Changing a minibinder against mitochondrial zinc maintenance protein 1

The target, mitochondrial zinc maintenance protein 1 from Onygenales: MTLTVQALESVTYKHGVTMAFRHLYRTALKTVQYSSPSRYVIRWVLRSSFRKGTDVDFNPRRIVNTLHFLENASQLGSLERKILKTLTMVRYWQQPHIACNSPMVIGRIPRPQSIGARQFNRTLHLLNESMGLCLK

The starting binder, a helical design of 87 residues: DEEEEREELRQVFELGRLILKLAIKRAEEDDGEDQEEYIKRYRNMLEDLNAAEEFFGEVTDAFNELMEEFAKLSKKRIEEAEEEEEQ

Co-folded model of the target and the binder:
């Protein structure tokens, strides 16, 4: 089932966001073959992204392009797959339950974002702008 | 921790390399105007990125300047492709 720009533009914002979330989530899970920690990382990333998003940030063209990127990432050895694995690995360590996941550190302030993490996000932003994607 | 920071920076360089390689692959697959010029410039940027990593060992000004140049070039290429579609 292929989602199109026209389908996303033909419905209300709330309906389009729901369609986008479902398609991105299903496609990303299929690409990582439902592997366990990747599937939880993807869920967290997508929920965080849509929770923070507004209707100004909703871009059907970028969503469709990102779905095509993820479909290409299902091919073993593809560059898209290597990019997705790199992103998933970085996001795994950023999850709240991993960053604060120790009984001895209950009440500890979560680790601040490092210089490397900021530069990774900037580089990801440049990927999105250069190729018309909305990877998170 | 120094080891965690070093690994994070390594991932930034890895992402940059993958982005340039993907851009080269997509340029090779597109029959766009100036295709060979875009591929050549992307390959030169990839060589410069690898040199910056080897020479400086940091994801600082050199890396950021290179990725900004890539983004500007890629935006121009996308805009040219969109103009062709509108015709």
């Amino acid at each position: 089932m292929t989602l199109t720009v026209q389908a996303l533009e033909s419905v209300t914002y709330k309906h389009g966001v729901t369609m986008a979330f479902r398609h991105l989530y299903r496609t990303a899970l299929k690409t990582v073959q439902y592997s366990s920690p990747s599937r939880y990382v993807i869920r967290w990333v997508l929920r965080s992204s849509f929770r923070k998003g507004t209707d100004v940030d909703f871009n059907p063209r970028r969503i469709v392009n990102t779905l095509h990127f993820l479909e290409n990432a299902s091919q073993l050895g593809s560059l898209e797959r290597k990019i997705l694995k790199t992103l998933t690995m970085v996001r795994y360590w950023q999850q709240p339950h991993i960053a604060c996941n120790s009984p001895m550190v209950i009440g500890r302030i979560p680790r601040p974002q490092s210089i490397g993490a900021r530069q990774f996000n900037r580089t990801l932003h440049l990927l999105n702008e250069s190729m018309g994607l909305c990877l998170k | 921790d120094e080891e965690e920071e070093r690994e994070e920076l390594r991932q930034v360089f890895e992402l940059g390399r993958l982005i340039l390689k993907l851009a080269i692959k997509r340029a090779e697959e597109d029959d766009g105007e100036d295709q060979e010029e875009y591929i050549k410039r992307y390959r030169n940027m990839l060589e410069d990125l690898n040199a910056a990593e080897e020479f400086f060992g940091e994801v600082t000004d050199a890396f950021n300047e290179l990725m900004e140049e890539f983004a500007k070039l890629s935006k121009k290429r996308i805009e040219e492709a969109e103009e062709e579609e509108e015709q």

The site lies mainly on two helical stretches of the target, Leu79 to Val90 and Ile115 to Met131, which mix hydrophobic and polar side chains. All structures and outcomes here come from computational prediction, with no experimental check. Each mutant is compared with the baseline, the best design so far. That is initially the starting binder, which has no reliable placement on the target.

Is the interaction likely to be reinforced by L9H/I19Y/L22Q/A71V? Result: No, likely undermined. Three hydrophobic residues in the binder's helix 1 become more polar, and a helix 3 alanine grows. Neither design docks convincingly, so contacts cannot explain the difference.

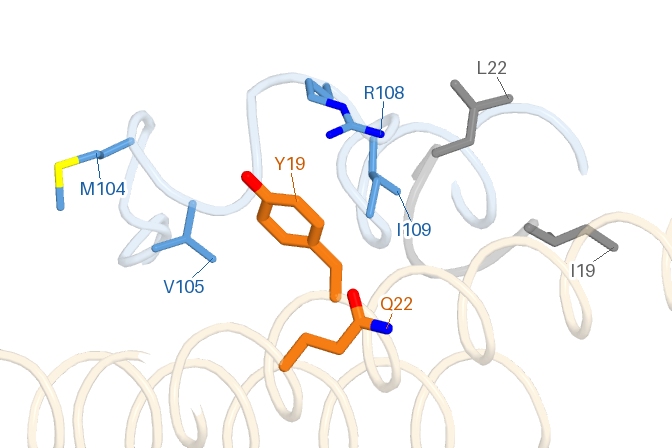
L22Q and I19Y near target Met104, Val105, Arg108 and Ile109, with the old binder overlaid on the new pose (old side chains gray, new ones orange, target residues blue). Each close-up shows one of several predicted models, with close polar atoms joined by dashes; a bond that most other predictions lack is treated as absent in the text.

If we introduce F13Y/N44E/V59G, does binding go down? Result: No, predicted binding goes up sharply, and this becomes the baseline. The binder now settles onto the target, yet the three new residues, one in each helix, make no consistent contact with it. They may act through the binder's own fold.

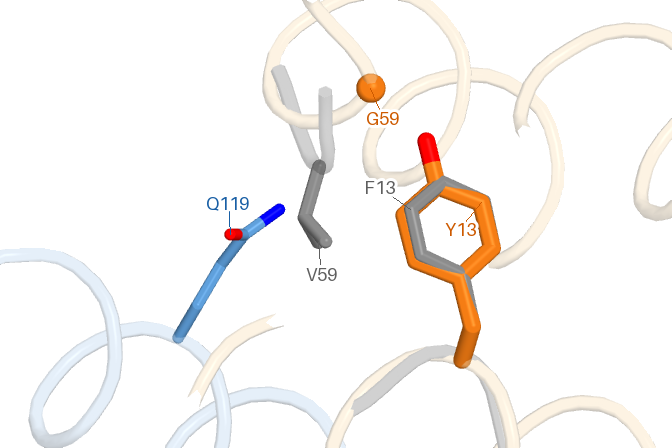
V59G and F13Y, shown with target Gln119.

Does Q11L/E14K/I39V/M45L leave affinity intact? Result: Predicted affinity actually increases, and all four changes are kept. In helix 1, Gln11 lay against the target's Met89 and Val90; leucine keeps both and adds Thr86. A hydrophobic side chain plausibly suits that greasy patch, though it is not tested alone. Lys14 only grazes target Thr86, as the glutamate did, and the helix 2 changes stay off the interface.

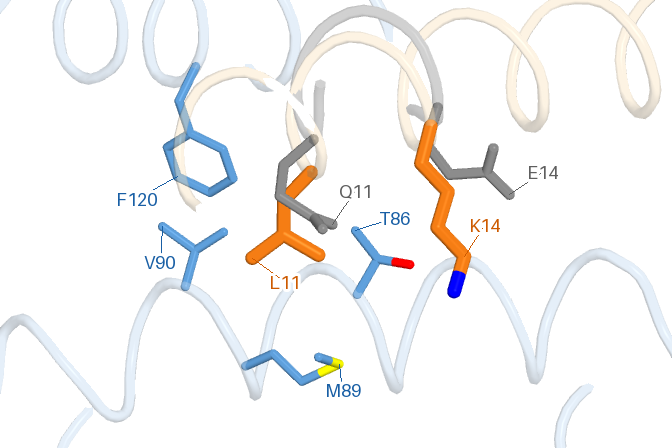
Q11L and E14K with target Thr86, Met89, Val90 and Phe120.

Does I19V/R43K/M67L help or hurt? Result: It is predicted to hurt. Val19 keeps isoleucine's contact with target Leu127 and adds Ile83, while Leu67 presses on target Thr123, which methionine only brushed. Position 43 makes no lasting contact. However, helix 3 loses two polar links, which may be the cost: the hydrogen bond from Thr60's backbone to target Gln119, and the salt bridge from Glu68 to target Arg122.

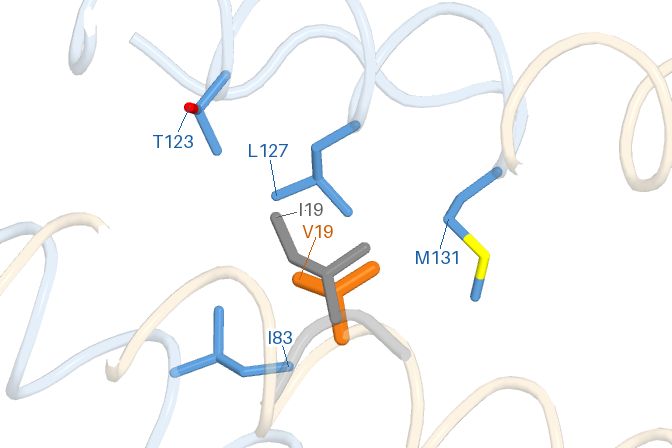
I19V with target Ile83, Thr123, Leu127 and Met131.

Is the interaction likely to be reinforced by R10F/I19V/T60E? Result: No, likely undermined. Val19 again rests on target Leu127, and position 10 stays clear of the target. Glu60 gives up threonine's backbone hydrogen bond and merely skims target Ile115 and Gln119. Binder Glu8 and Leu9 also lose packing there or at neighboring Gly116, suggesting a looser fit at this end.

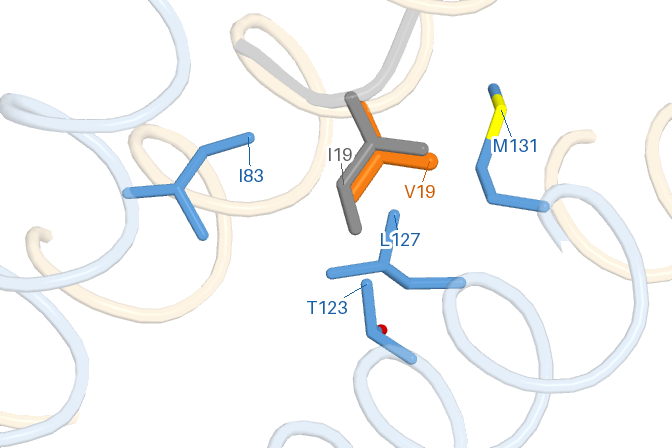
I19V beside target Ile83, Thr123, Leu127 and Met131.

If we introduce V12A/L18K/N64D, does binding go down? Result: Yes, predicted binding drops steeply, and no reliable pose remains. Val12 had rested on the target's Gln119 and Phe120, Leu18 on its Lys82 and Ile83, and Asn64 lightly on its Gln119. Shrinking one hydrophobic contact and putting a positive charge beside Lys82 could each contribute.

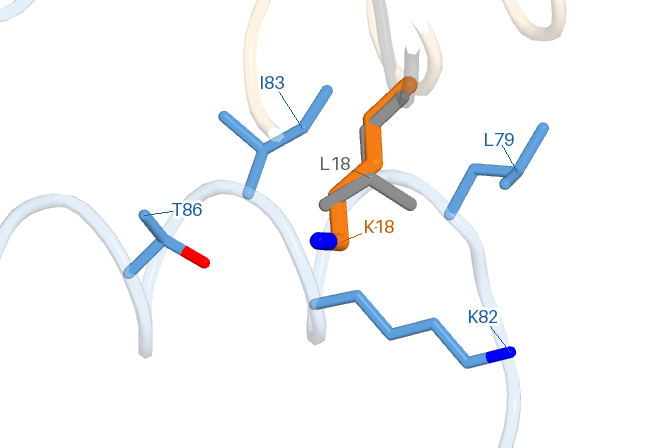
L18K with target Leu79, Lys82, Ile83 and Thr86.

Does I19V/K25R/E53R leave affinity intact? Result: Predicted affinity actually increases, making this the baseline. Lys25 lay against target Leu79, whereas Arg25 forms a salt bridge with target Glu80. Val19 keeps target Leu127, and Arg53 in helix 2 has no regular partner on the target. Since I19V also appears in two weaker mutants, the new charge pair is a tempting, unproven explanation.

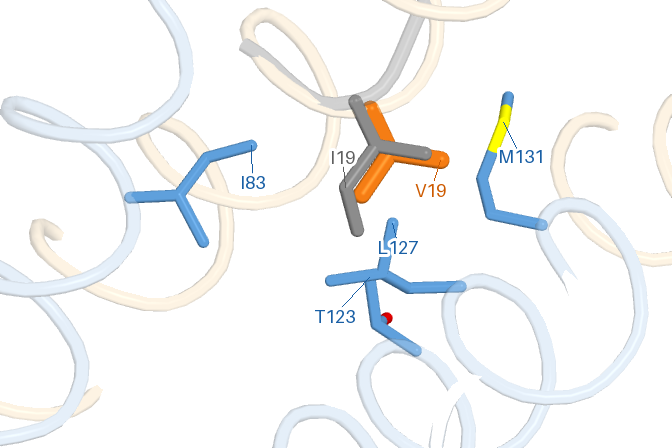
I19V among target Ile83, Thr123, Leu127 and Met131.

Does D1E/K14T/M67L help or hurt? Result: It is predicted to hurt badly. Position 1 stays off the target, Thr14 grazes target Thr86 as lysine did, and Leu67 adds target Thr123 to methionine's contact with Leu126. These contacts do not explain the drop, although M67L has now featured in two weaker mutants.

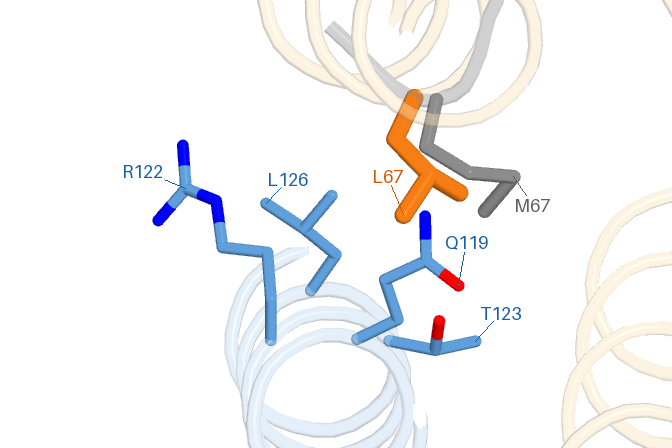
M67L with target Gln119, Arg122, Thr123 and Leu126.

Is the interaction likely to be reinforced by E8Y/L15R/F70T/A71L? Result: No, likely severely undermined, with no dependable docking. Leu15 had nestled among the target's Ile83, Phe120, Thr123 and Leu124, a largely hydrophobic pocket where arginine's charge would be costly to bury. The mutant also replaces Glu8, which hydrogen-bonded to target Ser114 and the Ala117 backbone, and both Phe70 and Ala71, which covered target Leu126.

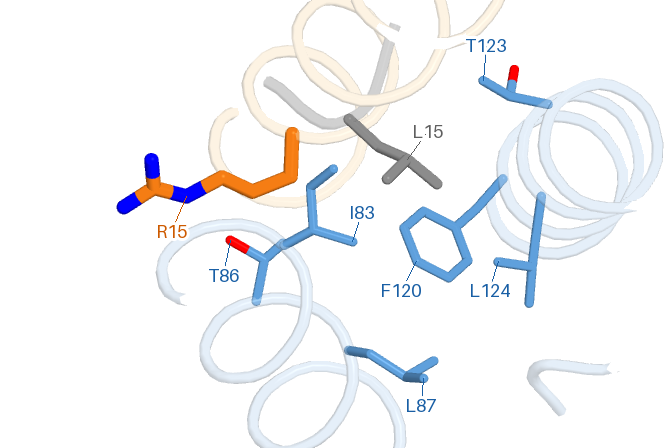
L15R with target Ile83, Thr86, Leu87, Phe120, Thr123 and Leu124.

If we introduce L11G/V19L/E68A, does binding go down? Result: Yes, modelled binding falls a long way, and the binder shifts. Glycine has no side chain to fill Leu11's place on target Thr86, Met89 and Val90. Leu19 meets target Ile83 instead of Leu127, and Ala68 cannot form the salt bridge to target Arg122. Three separate parts of the interface are disturbed at once.

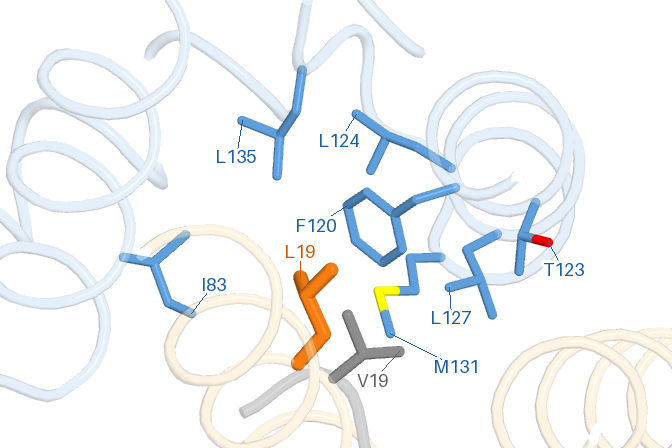
V19L with target Ile83, Phe120, Thr123, Leu124, Leu127, Met131 and Leu135.

Does K14R/L15M/R26K leave affinity intact? Result: Yes, predicted affinity is about the same, and the baseline stays. Met15 occupies leucine's pocket, losing target Leu124 but reaching Thr86 and Leu87, so another flexible hydrophobic residue seems acceptable. Arg14 turns a glancing contact with target Thr86 into a hydrogen bond, and Lys26 lies on target Met131 as arginine did. The extra hydrogen bond brings no net gain.

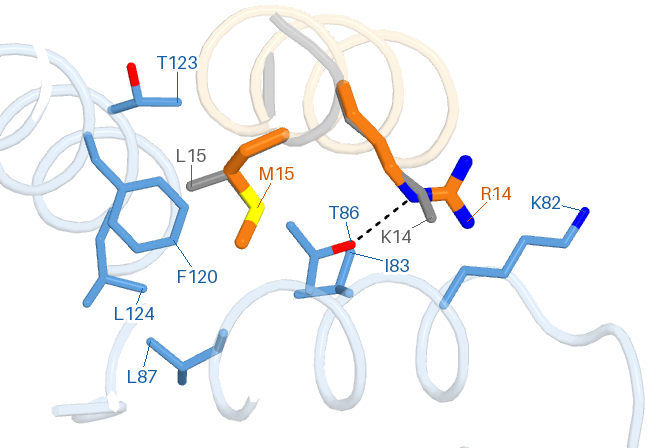
L15M and K14R with target residues including Ile83, Thr86, Leu87 and Phe120.

Does K14H/L15Q/G59H help or hurt? Result: It is predicted to hurt greatly, and the binder loses its defined placement. Glutamine is close to methionine in size but polar, probably a poor match for Leu15's pocket. The histidines replace residues that only brushed the target, Lys14 at Thr86 and Gly59 at Ile115 and Gln119, though added bulk at 59 could also matter.

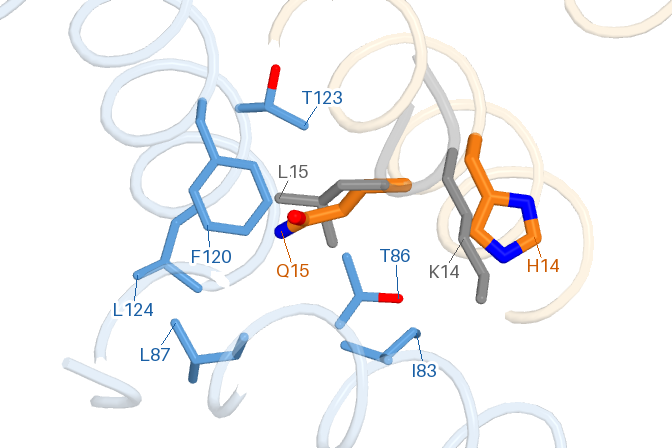
L15Q and K14H with target residues including Ile83, Thr86, Phe120 and Leu124.

Is the interaction likely to be reinforced by D1Q/L15Y/V19Y? Result: No, likely much undermined, leaving no trustworthy pose. Asp1 had no stable contact, but Leu15 and Val19 sat against the target's Phe120 and Leu127, respectively. Two large rings with hydroxyl tips, a helical turn apart, may simply not fit there.

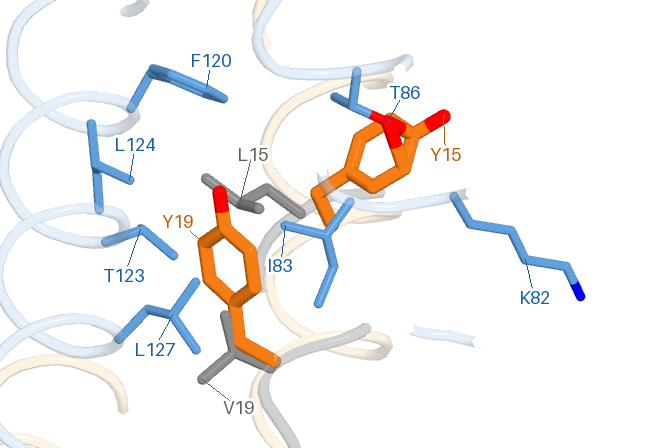
L15Y and V19Y with target residues including Ile83, Phe120, Leu124 and Leu127.

If we introduce G16N/E68K, does binding go down? Result: Yes, computed binding drops heavily. Asn16 packs against and hydrogen-bonds to target Thr123, which glycine scarcely reached. But Lys68 replaces the salt bridge to target Arg122 with a pair of like charges, and binder Thr60 and Met67 lose their holds on target Gln119 and Leu126. Repulsion, crowding at position 16, or both may dislodge helix 3.

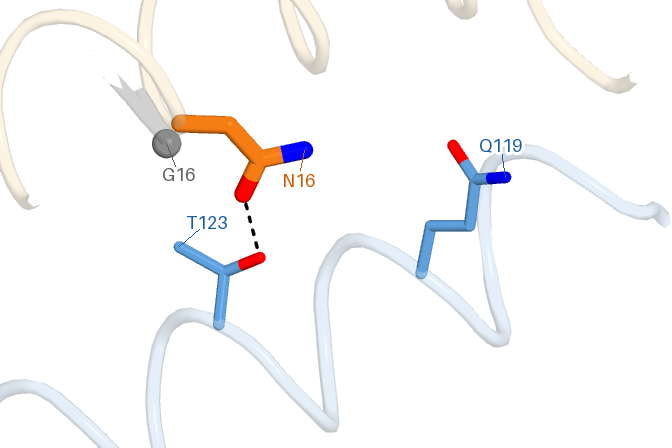
G16N with target Gln119 and Thr123.

Does L22N/N64F leave affinity intact? Result: No, predicted affinity drops sharply, and the pose becomes uncertain. Leu22 had bridged the target's Leu79 and Met131, while Asn64 hydrogen-bonded to its Gln119. The mutant puts an amide on the hydrophobic surface and a ring where the hydrogen bond was, two plausible mismatches.

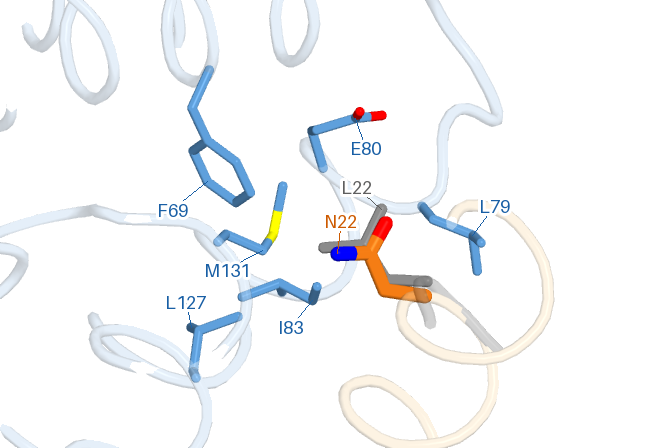
L22N with target Phe69, Leu79, Glu80, Ile83, Leu127 and Met131.

Does R10N/L22R/F70H help or hurt? Result: It is predicted to hurt severely, again without a settled pose. Arg10 was only marginally in contact with target Met89. The likelier causes are a charge replacing Leu22 between target Leu79 and Met131, and a smaller, more polar ring replacing Phe70 on target Leu126 and Ser130.

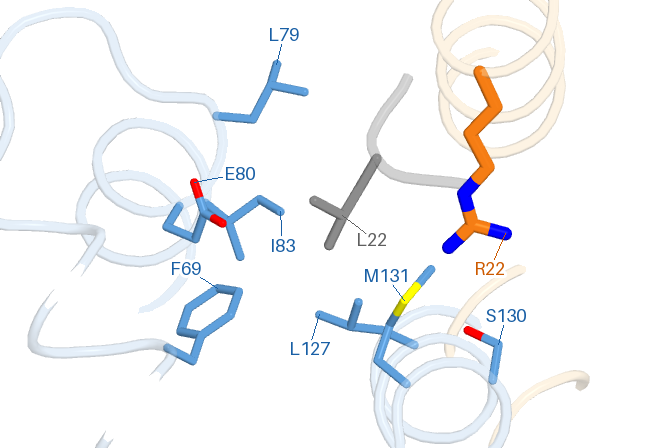
L22R, with the mutant overlaid on the earlier design's pose, near target residues including Leu79, Glu80 and Met131.

Is the interaction likely to be reinforced by D1E/K21E/R25Q/R26I? Result: No, likely strongly undermined. Gln25 trades the salt bridge with target Glu80 for packing on Leu79. Glu21 and Ile26 preserve the contacts with target Leu79 and Met131, and Glu1 gains a salt bridge to target Arg111. Removing three positive charges and adding a negative one near Glu80 may outweigh that gain at the binder's tip.

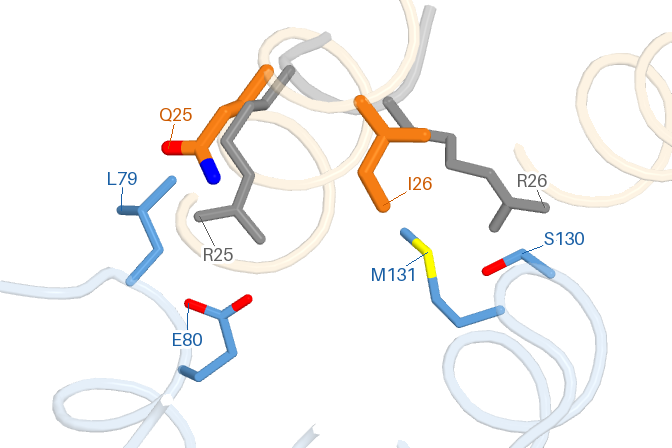
R25Q and R26I with target Leu79, Glu80, Ser130 and Met131.

If we introduce E4L/L18E/A23S/F63V, does binding go down? Result: Yes, it is expected to fall substantially. Glu18 keeps leucine's contacts with target Lys82 and Ile83 and adds a hydrogen bond to Thr86, but places a charge against hydrophobic Ile83. Val63 no longer reaches target Gln119 as phenylalanine did, and binder Thr60's bond to that residue disappears too. Leu4 gains packing on target Trp93, while Ser23 loses alanine's faint contact with target Met131.

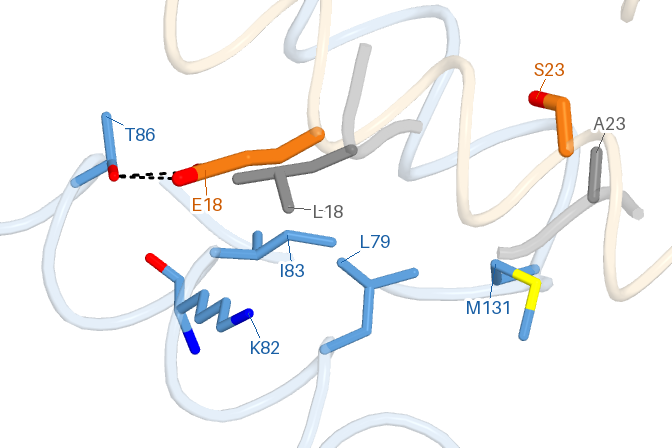
L18E and A23S with target Leu79, Lys82, Ile83, Thr86 and Met131.

Does A23S/F56G leave affinity intact? Result: Predicted affinity actually increases, and both changes are kept. Ser23 just brushes target Met131, like alanine, and loop position 56 stays off the target, while binder Glu8 loses packing on target Gly116 and Ala117. The contacts offer no explanation; glycine might ease the turn into helix 3. A23S alone is therefore unlikely to account for the previous mutant's drop.

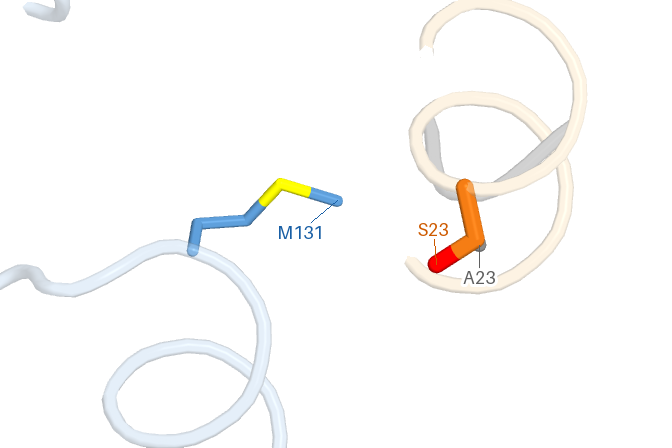
A23S with target Met131.

That mutant is the best design overall, with a confidently modelled interface and far better predicted binding than the start. It carries Q11L/F13Y/E14K/I19V/A23S/K25R/I39V/N44E/M45L/E53R/F56G/V59G.

The final binder: DEEEEREELRLVYKLGRLVLKLSIRRAEEDDGEDQEEYVKRYRELLEDLNAAREFGGEGTDAFNELMEEFAKLSKKRIEEAEEEEEQ

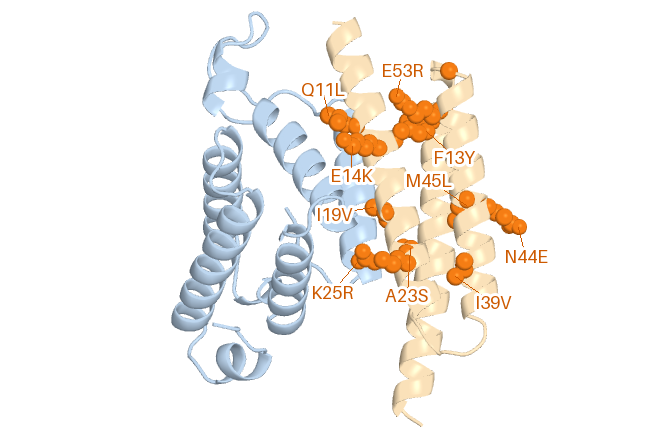
The final complex, with the target pale blue, the binder pale orange and side chains that differ from the start as orange spheres.

Every mutant combines changes, so the lessons for single positions are inferences. The predictions favor a hydrophobic stripe along the binder's helix 1: Leu11 on target Met89 and Val90, Val12 on Phe120, leucine or methionine at 15 in the Ile83 and Phe120 pocket, Leu18 on Ile83, valine or isoleucine at 19 on Leu127, and Leu22 between Leu79 and Met131. Helix 3 adds Phe63 against target Gln119, with Met67, Phe70 and Ala71 around target Leu126.

Around that core, they favor matched polar partners: binder Glu8 with target Ser114, binder Arg25 with target Glu80, binder Asn64 and the Thr60 backbone with target Gln119, and binder Glu68 with target Arg122. The better designs also have glycine at binder positions 16 and 59, and the best adds another at 56.

The predictions argue against charged or polar residues at binder positions 15, 18 and 22, tyrosines at 15 and 19, shrinking 11 or 12, and giving up the salt bridges at 25 and 68. A new hydrogen bond elsewhere does not appear to make up for those losses.